# A nanobody against the UPF0122 protein KQ78_00740

The target is KQ78_00740, a UPF0122 protein from Candidatus Izimaplasma; the sequence used here may be one domain of it.

Target sequence: MDILEKALGIIELYDLYQALLTDKQKEYFESYYFDNFSITEISENMNVSRNAIHDQLKKTVNKLNDFEEKLNLKRLGKERKNIINKLIDVSKDEEVIGLLTELKKVE

Starting nanobody: QVQLQESGGGLVQAGGSLRLSCAASGSSGFRYVPGWYRQAPGKQREFVAISIAGTQYYAGSVKGRFTISRDNAKNTVYLQMNSLEPEDTAVYYCNVRHDGRHYWGQGTQVTVSA

Co-folded model of the target and the binder:
């Protein structure tokens, strides 16, 4: 479970910050996390050493964590969504609920 | 656009097995994180299985009995369910996370009789 939460957290950071990564960083990341290729399979497919792929994945995750440490898009986004959901739960005004639902789509 | 269609549900006796399939349509070769969730009547939807970075994760209640897998050539995700128990009775939903979005199928009913 701890390992799953860590993996999900990394993917969440990727979704927030992937535009700040190089194309090569994204390709290695997506091959590993989204395509379910092992480091060995990526090594064979791209003709790159296993150590180089491992190091690049580690550097990419470190960069994603650094972006979040400085920008907090994940933390603040969760806080904002929680407040919006609480407002929807207590509101009886359909127009207000509609606006809050639309605000929740803005990211 | 990603569309998901689950199949393979049905009625089975306790101790039996079923294999659920989730066919993704819209484009071939798209990248995604596949998962399975389930919802029993009157209960919240709960996590069953997910595959991330070549590793499969399971809810404690199904670990050792269920196996998630995928066939990228067919754009299909599977859930092999063994040693089924009546408590596994639920509508099972395929989920894929693609490009920051979650896509859901319509669900397939699994009923496990005592």
């Amino acid at each position: 479970m701890d390992i799953l939460e860590k993996a999900l957290g990394i993917i969440e950071l990727y979704d927030l910050y992937q535009a700040l990564l190089t194309d090569k960083q994204k390709e290695y990341f997506e091959s590993y996390y989204f395509d379910n290729f092992s480091i060995t399979e990526i090594s064979e497919n791209m003709n790159v050493s296993r150590n180089a792929i491992h190091d690049q994945l580690k550097k990419t995750v470190n960069k994603l964590n650094d972006f979040e440490e400085k920008l907090n898009l994940k933390r603040l986004g969760k806080e904002r969504k929680n407040i919006i959901n609480k407002l929807i739960d207590v509101s009886k005004d359909e127009e207000v609920i509609g606006l809050l639902t639309e605000l929740k789509k803005v990211e | 656009q990603v569309q998901l269609q689950e199949s393979g549900g049905g009625l089975v006796q306790a101790g039996g097995s079923l294999r659920l399939s989730c066919a993704a349509s819209g484009s071939s070769g798209f990248r995604y994180v596949p998962g399975w969730y389930r919802q029993a009547p009157g209960k919240q939807r709960e996590f069953v299985a997910i595959s991330i970075a070549g590793t499969q994760y399971y809810a404690g209640s199904v670990k050792g009995r269920f196996t998630i897998s995928r066939d990228n050539a067919k754009n299909t995700v599977y859930l092999q369910m063994n040693s089924l128990e009546p408590e596994d009775t639920a509508v099972y939903y395929c989920n894929v996370r693609h490009d920051g979005r979650h896509y859901w199928g319509q669900g397939t009913q699994v009923t496990v009789s005592a």

The site is mostly helical. One stretch carries the target's nonpolar I3, L4, A7, L8 and I11, followed by D15 and Q18. Another runs from E27 to D35, mixing acidic and aromatic residues, and leads into a loop at N36, F37 and S38.

All structures and binding outcomes here come from computation, not measurement. Both chains are numbered sequentially, so nanobody positions follow no antibody numbering scheme. Every swap is made in the binder, on the running best, and judged against it.

## CDR1 and CDR3 at the acidic surfaces

The first variant swaps R to L at position 31, in CDR1, which seems to hurt predicted binding. The binder's R31 forms salt bridges with the target's E27, E30 and D35, and packs against its E30, F34 and D35. With leucine, the complex has no reliable pose. Leucine can pack but cannot offset negative charge, so the lost salt bridges are a likely cause.

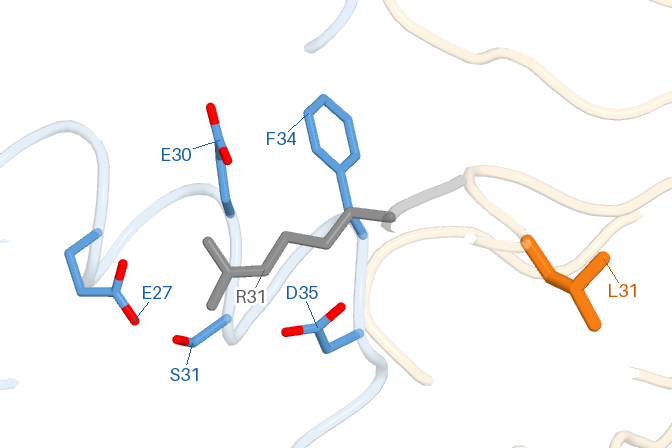
R to L at position 31, with the variant laid onto the earlier pose near the target's E27, E30, F34 and D35; in the close-ups, the old side chain is gray, the new one orange and the target's residues blue. Only one of the repeated predictions is pictured each time, with dashes for its possible hydrogen bonds; only those that persist from model to model count as bonds in the text.

In CDR3, R to L at position 97 registers as probably neutral for predicted affinity. R97 lies against the target's I11 and pairs with its D15. Leucine gives up that salt bridge and only grazes the target's L8 and I11, while the backbone of the binder's G100 gains a hydrogen bond to D15. Evidently a salt bridge can appear in a model without being essential. The starting design remains the running best.

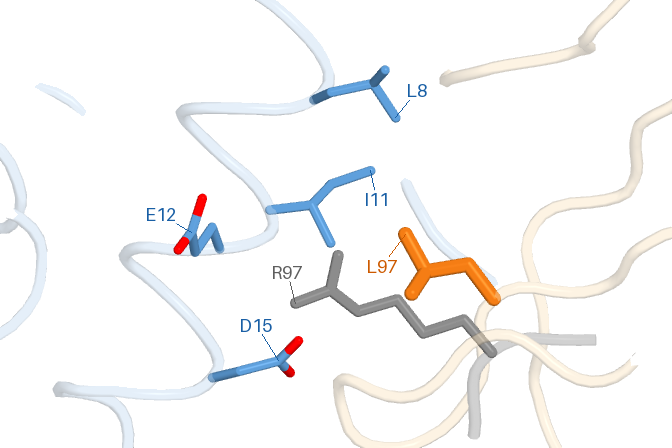
R to L at position 97, with the target's L8, I11, E12 and D15.

R to S at position 97 is expected to weaken binding. Arginine's contacts with the target's I11 and D15 give way to an uncertain pose. Since uncharged leucine is tolerated, the trouble may be that serine is too small and polar to cover the nonpolar surface around I11.

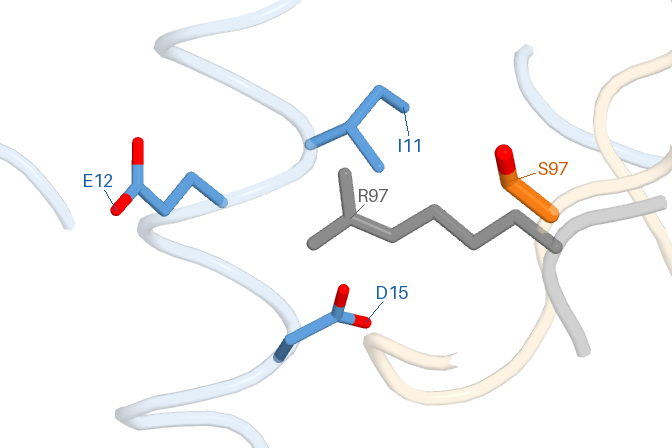
R to S at position 97, with the target's I11, E12 and D15.

With H to R at position 98, the modelled variant seems to bind more strongly than the running best. Neither side chain makes a steady contact with the target here. The changes appear next door: the binder's D99 hydrogen-bonds to the target's Q18, though it also comes near the like-charged D15, and the G100 backbone hydrogen-bonds to D15. Arginine may help indirectly, by repositioning CDR3 or adding positive charge near an acidic surface. R98 is carried forward.

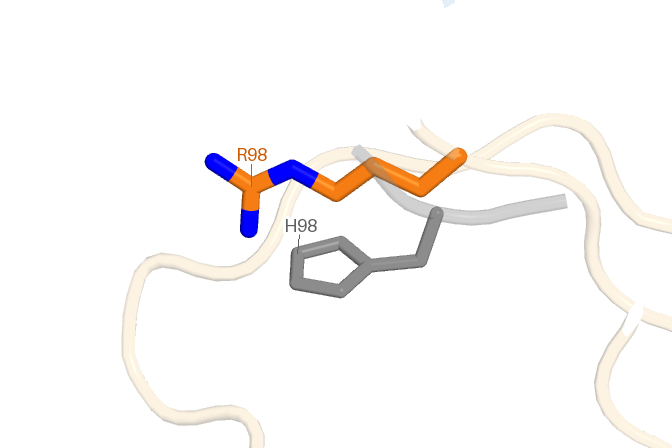
H to R at position 98, with no target residue close enough to be drawn.

## CDR2 against the aromatic residues

Swapping A to Y at position 53 seems to hurt predicted binding severely. The binder's A53 packs against the target's Y32 and Y33 and makes a backbone-to-backbone hydrogen bond with Y33. The tyrosine variant cannot be placed with confidence. Such a bond requires the main chains to approach closely, which probably leaves no room for a large ring.

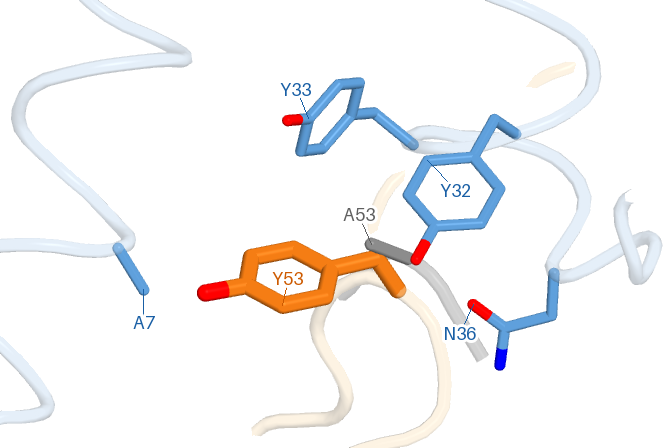
A to Y at position 53, with the target's A7, Y32, Y33 and N36.

A to G at position 53 brings a possible gain in predicted affinity. Glycine gives up alanine's packing on the target's Y32 and Y33 but keeps the backbone hydrogen bond to Y33. Together with the tyrosine result, this suggests that a close backbone fit matters more here than side-chain packing. Glycine's wider range of backbone angles may also help. G53 joins R98 in the running best.

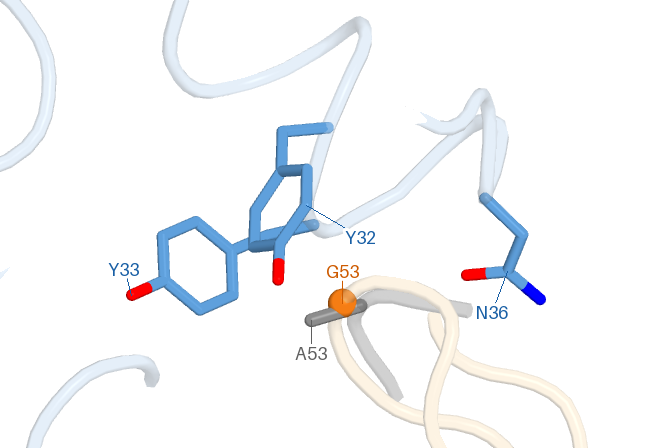
A to G at position 53, with the target's Y32, Y33 and N36.

## Around the target's E30 and F34

R to L at position 98 is expected to weaken binding. In the model of the current running best, R98 does reach the target, forming a salt bridge with E30 and packing on F34. Leucine makes no lasting contact. The binder's V33 also loses its packing on the target's I11, and D99 loses its hydrogen bond to the target's Q18. Arginine's reach and charged tip may therefore steady more than its own part of the interface.

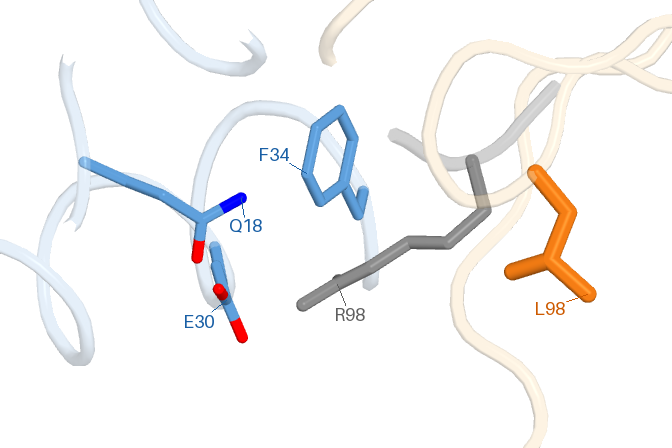
R to L at position 98, with the target's Q18, E30 and F34.

The variant with I in place of R at position 31 appears, by prediction, to bind less strongly than the running best. R31 holds the target's E27, E30 and D35 and now also hydrogen-bonds to the target's S31, whereas isoleucine merely brushes F34. The binder's Y32 gains packing on that ring, but three other binder residues lose contacts: V33 with the target's I11, S51 with N36, and R98 with E30. As with leucine, a nonpolar side chain seems a poor match for this acidic cluster.

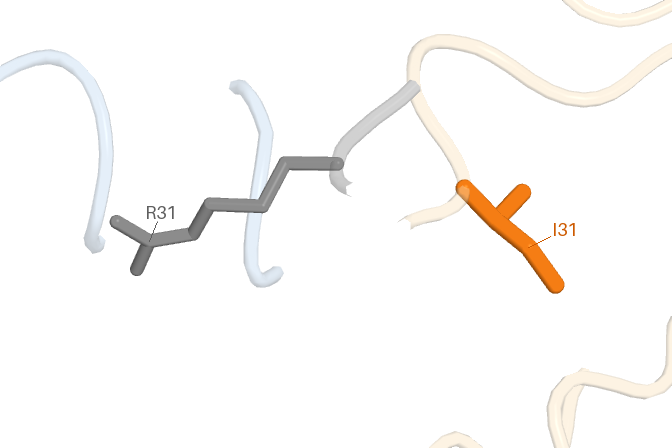
R to I at position 31, with the old binder laid onto the new pose and no target residue close enough to be drawn.

V to A at position 33, also in CDR1, seems to hurt computed binding. The binder's V33 packs on the target's I11 and F34, linking the two stretches of the site. Alanine only skims the target's I11, Y33 and F34. Removing valine's branches probably leaves this nonpolar space underfilled.

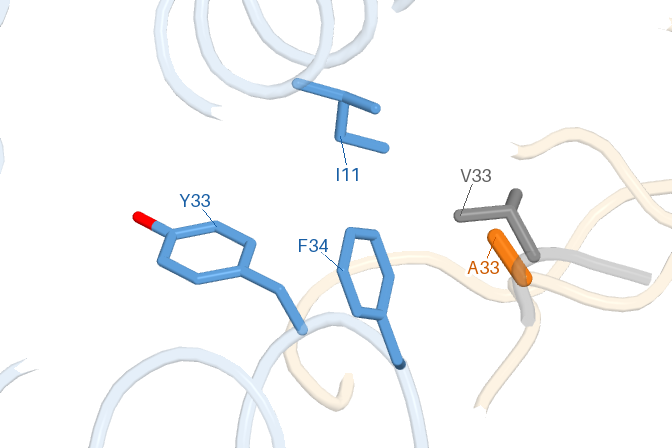
V to A at position 33, with the target's I11, Y33 and F34.

## CDR2 and the target's loop

G to Q at position 54 points to a large gain in predicted affinity. Glycine has only glancing contact with the target's Y32 and N36. Glutamine packs on the target's Y32 and S38 and hydrogen-bonds to the backbone of N36 and F37, while the binder's framework residue R70 gains a hydrogen bond to N36.

Loops often expose backbone groups that a helix would use in its own hydrogen bonds. Glutamine has the length to reach them and an amide that can both donate and accept, which plausibly explains the gain. The running best now carries G53, Q54 and R98.

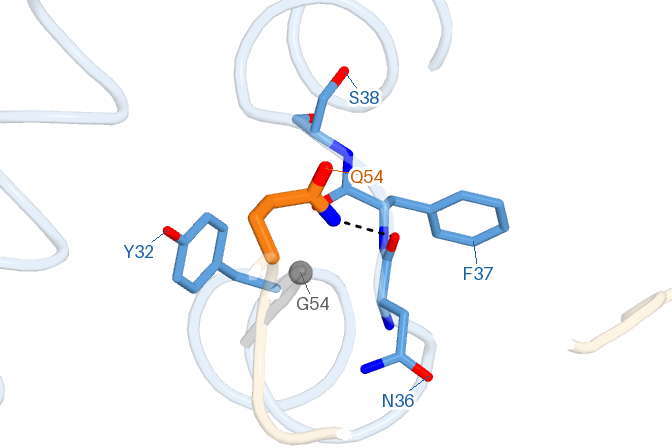
G to Q at position 54, with the target's Y32, N36, F37 and S38.

Y to L at position 58 is expected to leave binding as it is. Neither side chain has a persistent contact with the target, so this CDR2 position appears to lie outside the interface. The running best keeps Y58.

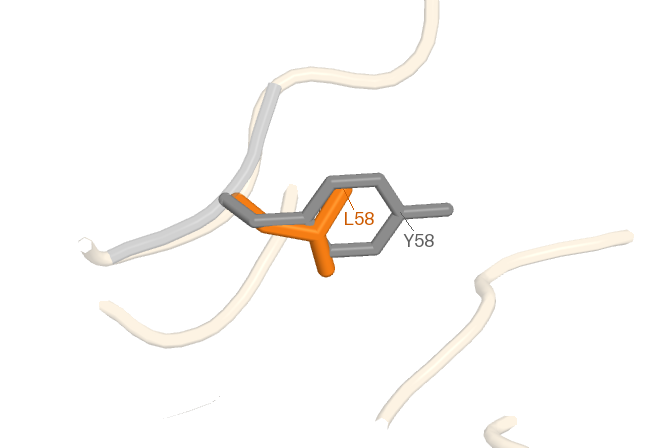
Y to L at position 58, with no target residue close enough to be drawn.

## CDR3 beside the target's D15 and Q18

With D to R at position 99, the variant seems in the model to bind less strongly than the running best. D99 sits near the target's D15, so reversing its charge looks attractive on paper, but it also hydrogen-bonds to the target's Q18. Arginine loses that bond and hardly reaches D15. The binder's R98 also lets go of the target's E30 and F34, and R31 loses its hydrogen bond to the target's S31. The bond to Q18, and the loop shape that accompanies it, may outweigh the repulsion.

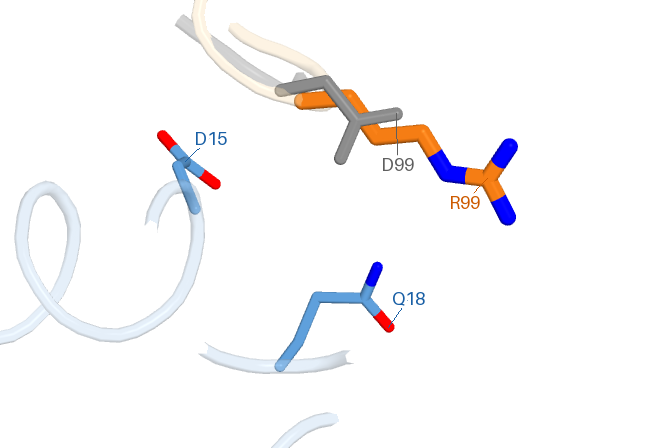
D to R at position 99, with the target's D15 and Q18.

G to I at position 100 seems to hurt predicted binding. Isoleucine keeps the backbone hydrogen bond to the target's D15 and adds packing against that residue, so the contacts do not explain the loss. A branched side chain might strain the CDR3 turn or shield the charged D15 from water.

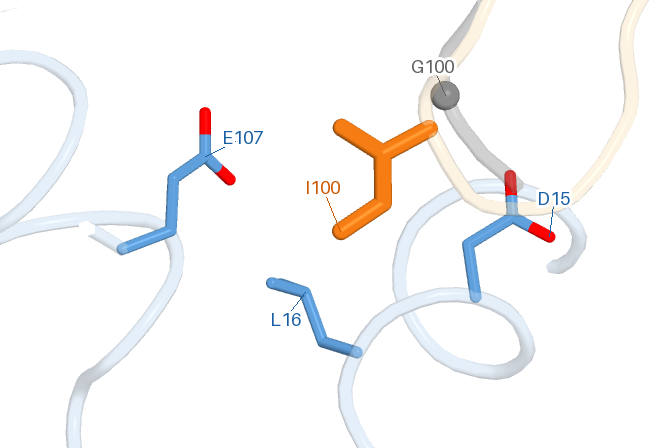
G to I at position 100, with the target's D15, L16 and E107.

R to K at position 97 probably makes no difference to predicted affinity. Lysine preserves the salt bridge with the target's D15 but not the packing on I11. Elsewhere, the binder's framework residue N72 gains packing on the target's F37. The running best keeps R97.

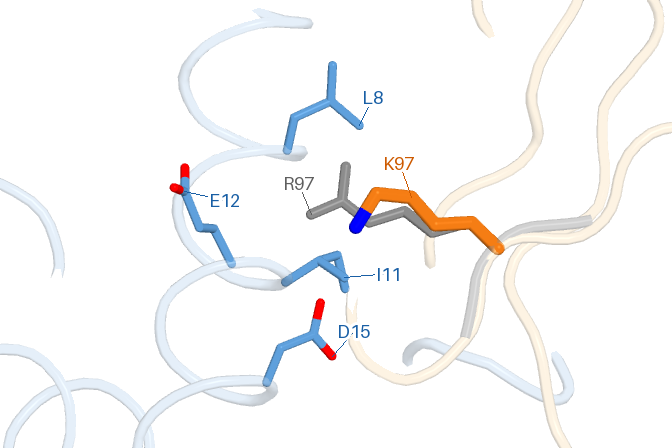
R to K at position 97, with the target's L8, I11, E12 and D15.

D to H at position 99 is expected to weaken binding. Histidine removes the like-charge pairing with the target's D15, which it touches only lightly, but also forfeits the hydrogen bond to Q18. Both replacements at this position lose that bond, supporting the inference that aspartate is useful despite its charge.

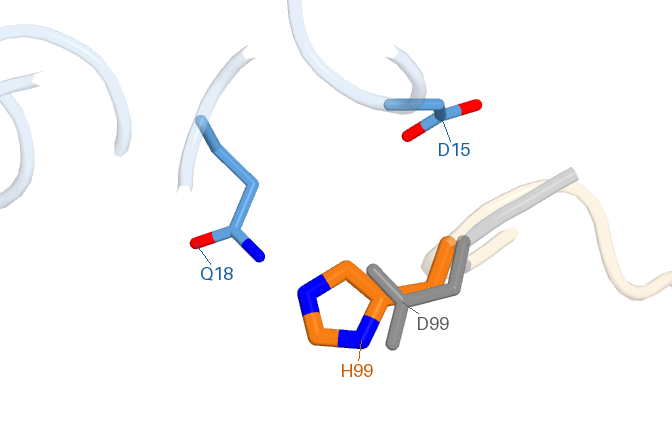
D to H at position 99, with the target's D15 and Q18.

R to L at position 97, now made alongside G53, Q54 and R98, gives a variant that seems in the model to bind about as strongly as the running best. Again, packing on the target's I11 and the salt bridge to D15 are traded for light contact with L8 and I11. Across arginine, lysine, leucine and serine, sufficient size looks more important than charge. R97 stays.

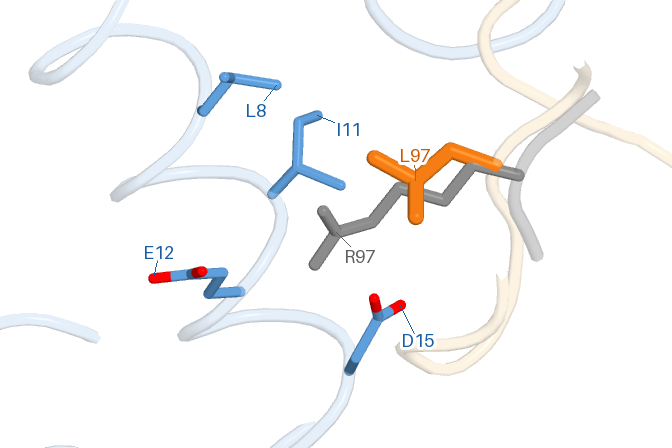
R to L at position 97 in the later design, with the target's L8, I11, E12 and D15.

R to K at position 98 seems to hurt predicted binding badly. Lysine keeps the positive charge but holds neither the salt bridge with the target's E30 nor the packing on F34. Hydrogen bonds also vanish from the binder's R31 to the target's S31, from Q54 to the F37 backbone, and from R70 to N36. Charge alone is apparently insufficient. Arginine's longer reach and flat guanidinium group may let it engage an acid and an aromatic ring together.

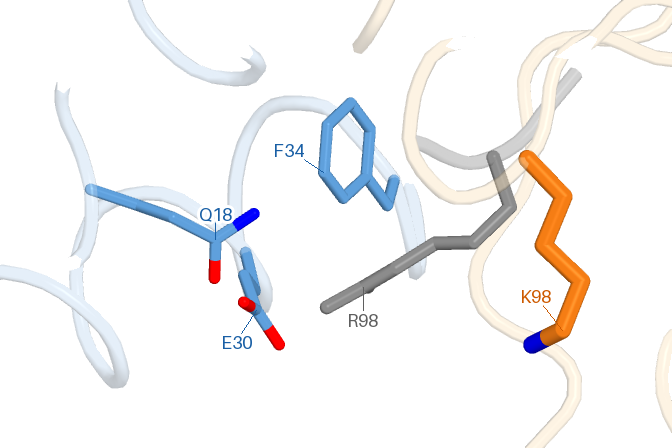
R to K at position 98, with the target's Q18, E30 and F34.

## CDR2 on the nonpolar helix face

I to L at position 52 signals a large loss of predicted affinity. The binder's I52 packs on the target's A7, L8 and I11, whereas leucine packs on the target's I11 and Y33. The binder's I50 and R97 gain contact with the target's L8, but Y57 loses its packing on L4 and R97 its packing on I11. The two isomers differ in where they branch, and that difference seems enough to disturb the fit along the helix.

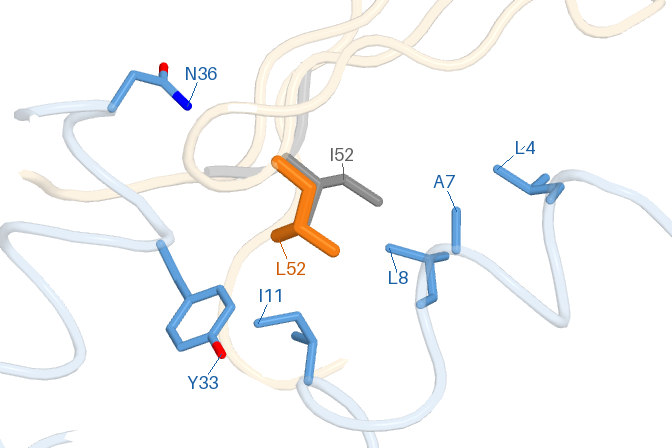
I to L at position 52, with the target's L4, A7, L8, I11, Y33 and N36.

## The complete interface

The best design overall carries three swaps: A to G at position 53, G to Q at position 54 and H to R at position 98. It is predicted to bind far better than the starting nanobody, and its interface is modelled with confidence.

Final nanobody: QVQLQESGGGLVQAGGSLRLSCAASGSSGFRYVPGWYRQAPGKQREFVAISIGQTQYYAGSVKGRFTISRDNAKNTVYLQMNSLEPEDTAVYYCNVRRDGRHYWGQGTQVTVSA

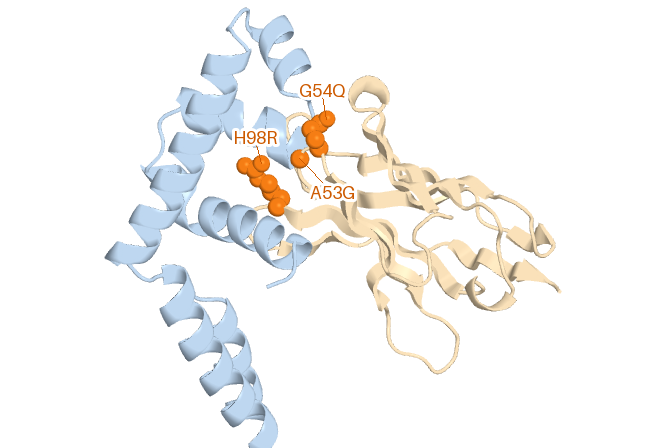
The whole final complex, with the target pale blue, the binder pale orange and the side chains that differ from the start shown as orange spheres.

At the target's acidic cluster, the predictions favor arginine at binder position 31, facing E27, E30 and D35, and at position 98, facing E30 and F34. On the nonpolar surface, they favor isoleucine at 52 and valine at 33. The binder's F47 and Y57 also pack near the start of the target's helix, although neither is varied here.

Along the target's Y32 to S38, the predictions favor glycine at binder position 53 for a close backbone approach and glutamine at 54 for hydrogen bonds to the loop. Beside the target's D15 and Q18, they favor keeping the binder's D99 and G100. Position 97 accepts arginine, lysine or leucine, and position 58 tolerates leucine.

The predictions argue against nonpolar replacements at 31 or 98, added bulk at 53 or 100, very small side chains at 33 or 97, and arginine or histidine at 99. They also disfavor lysine at 98 and leucine at 52, where matching the charge or size of a side chain appears insufficient without its shape.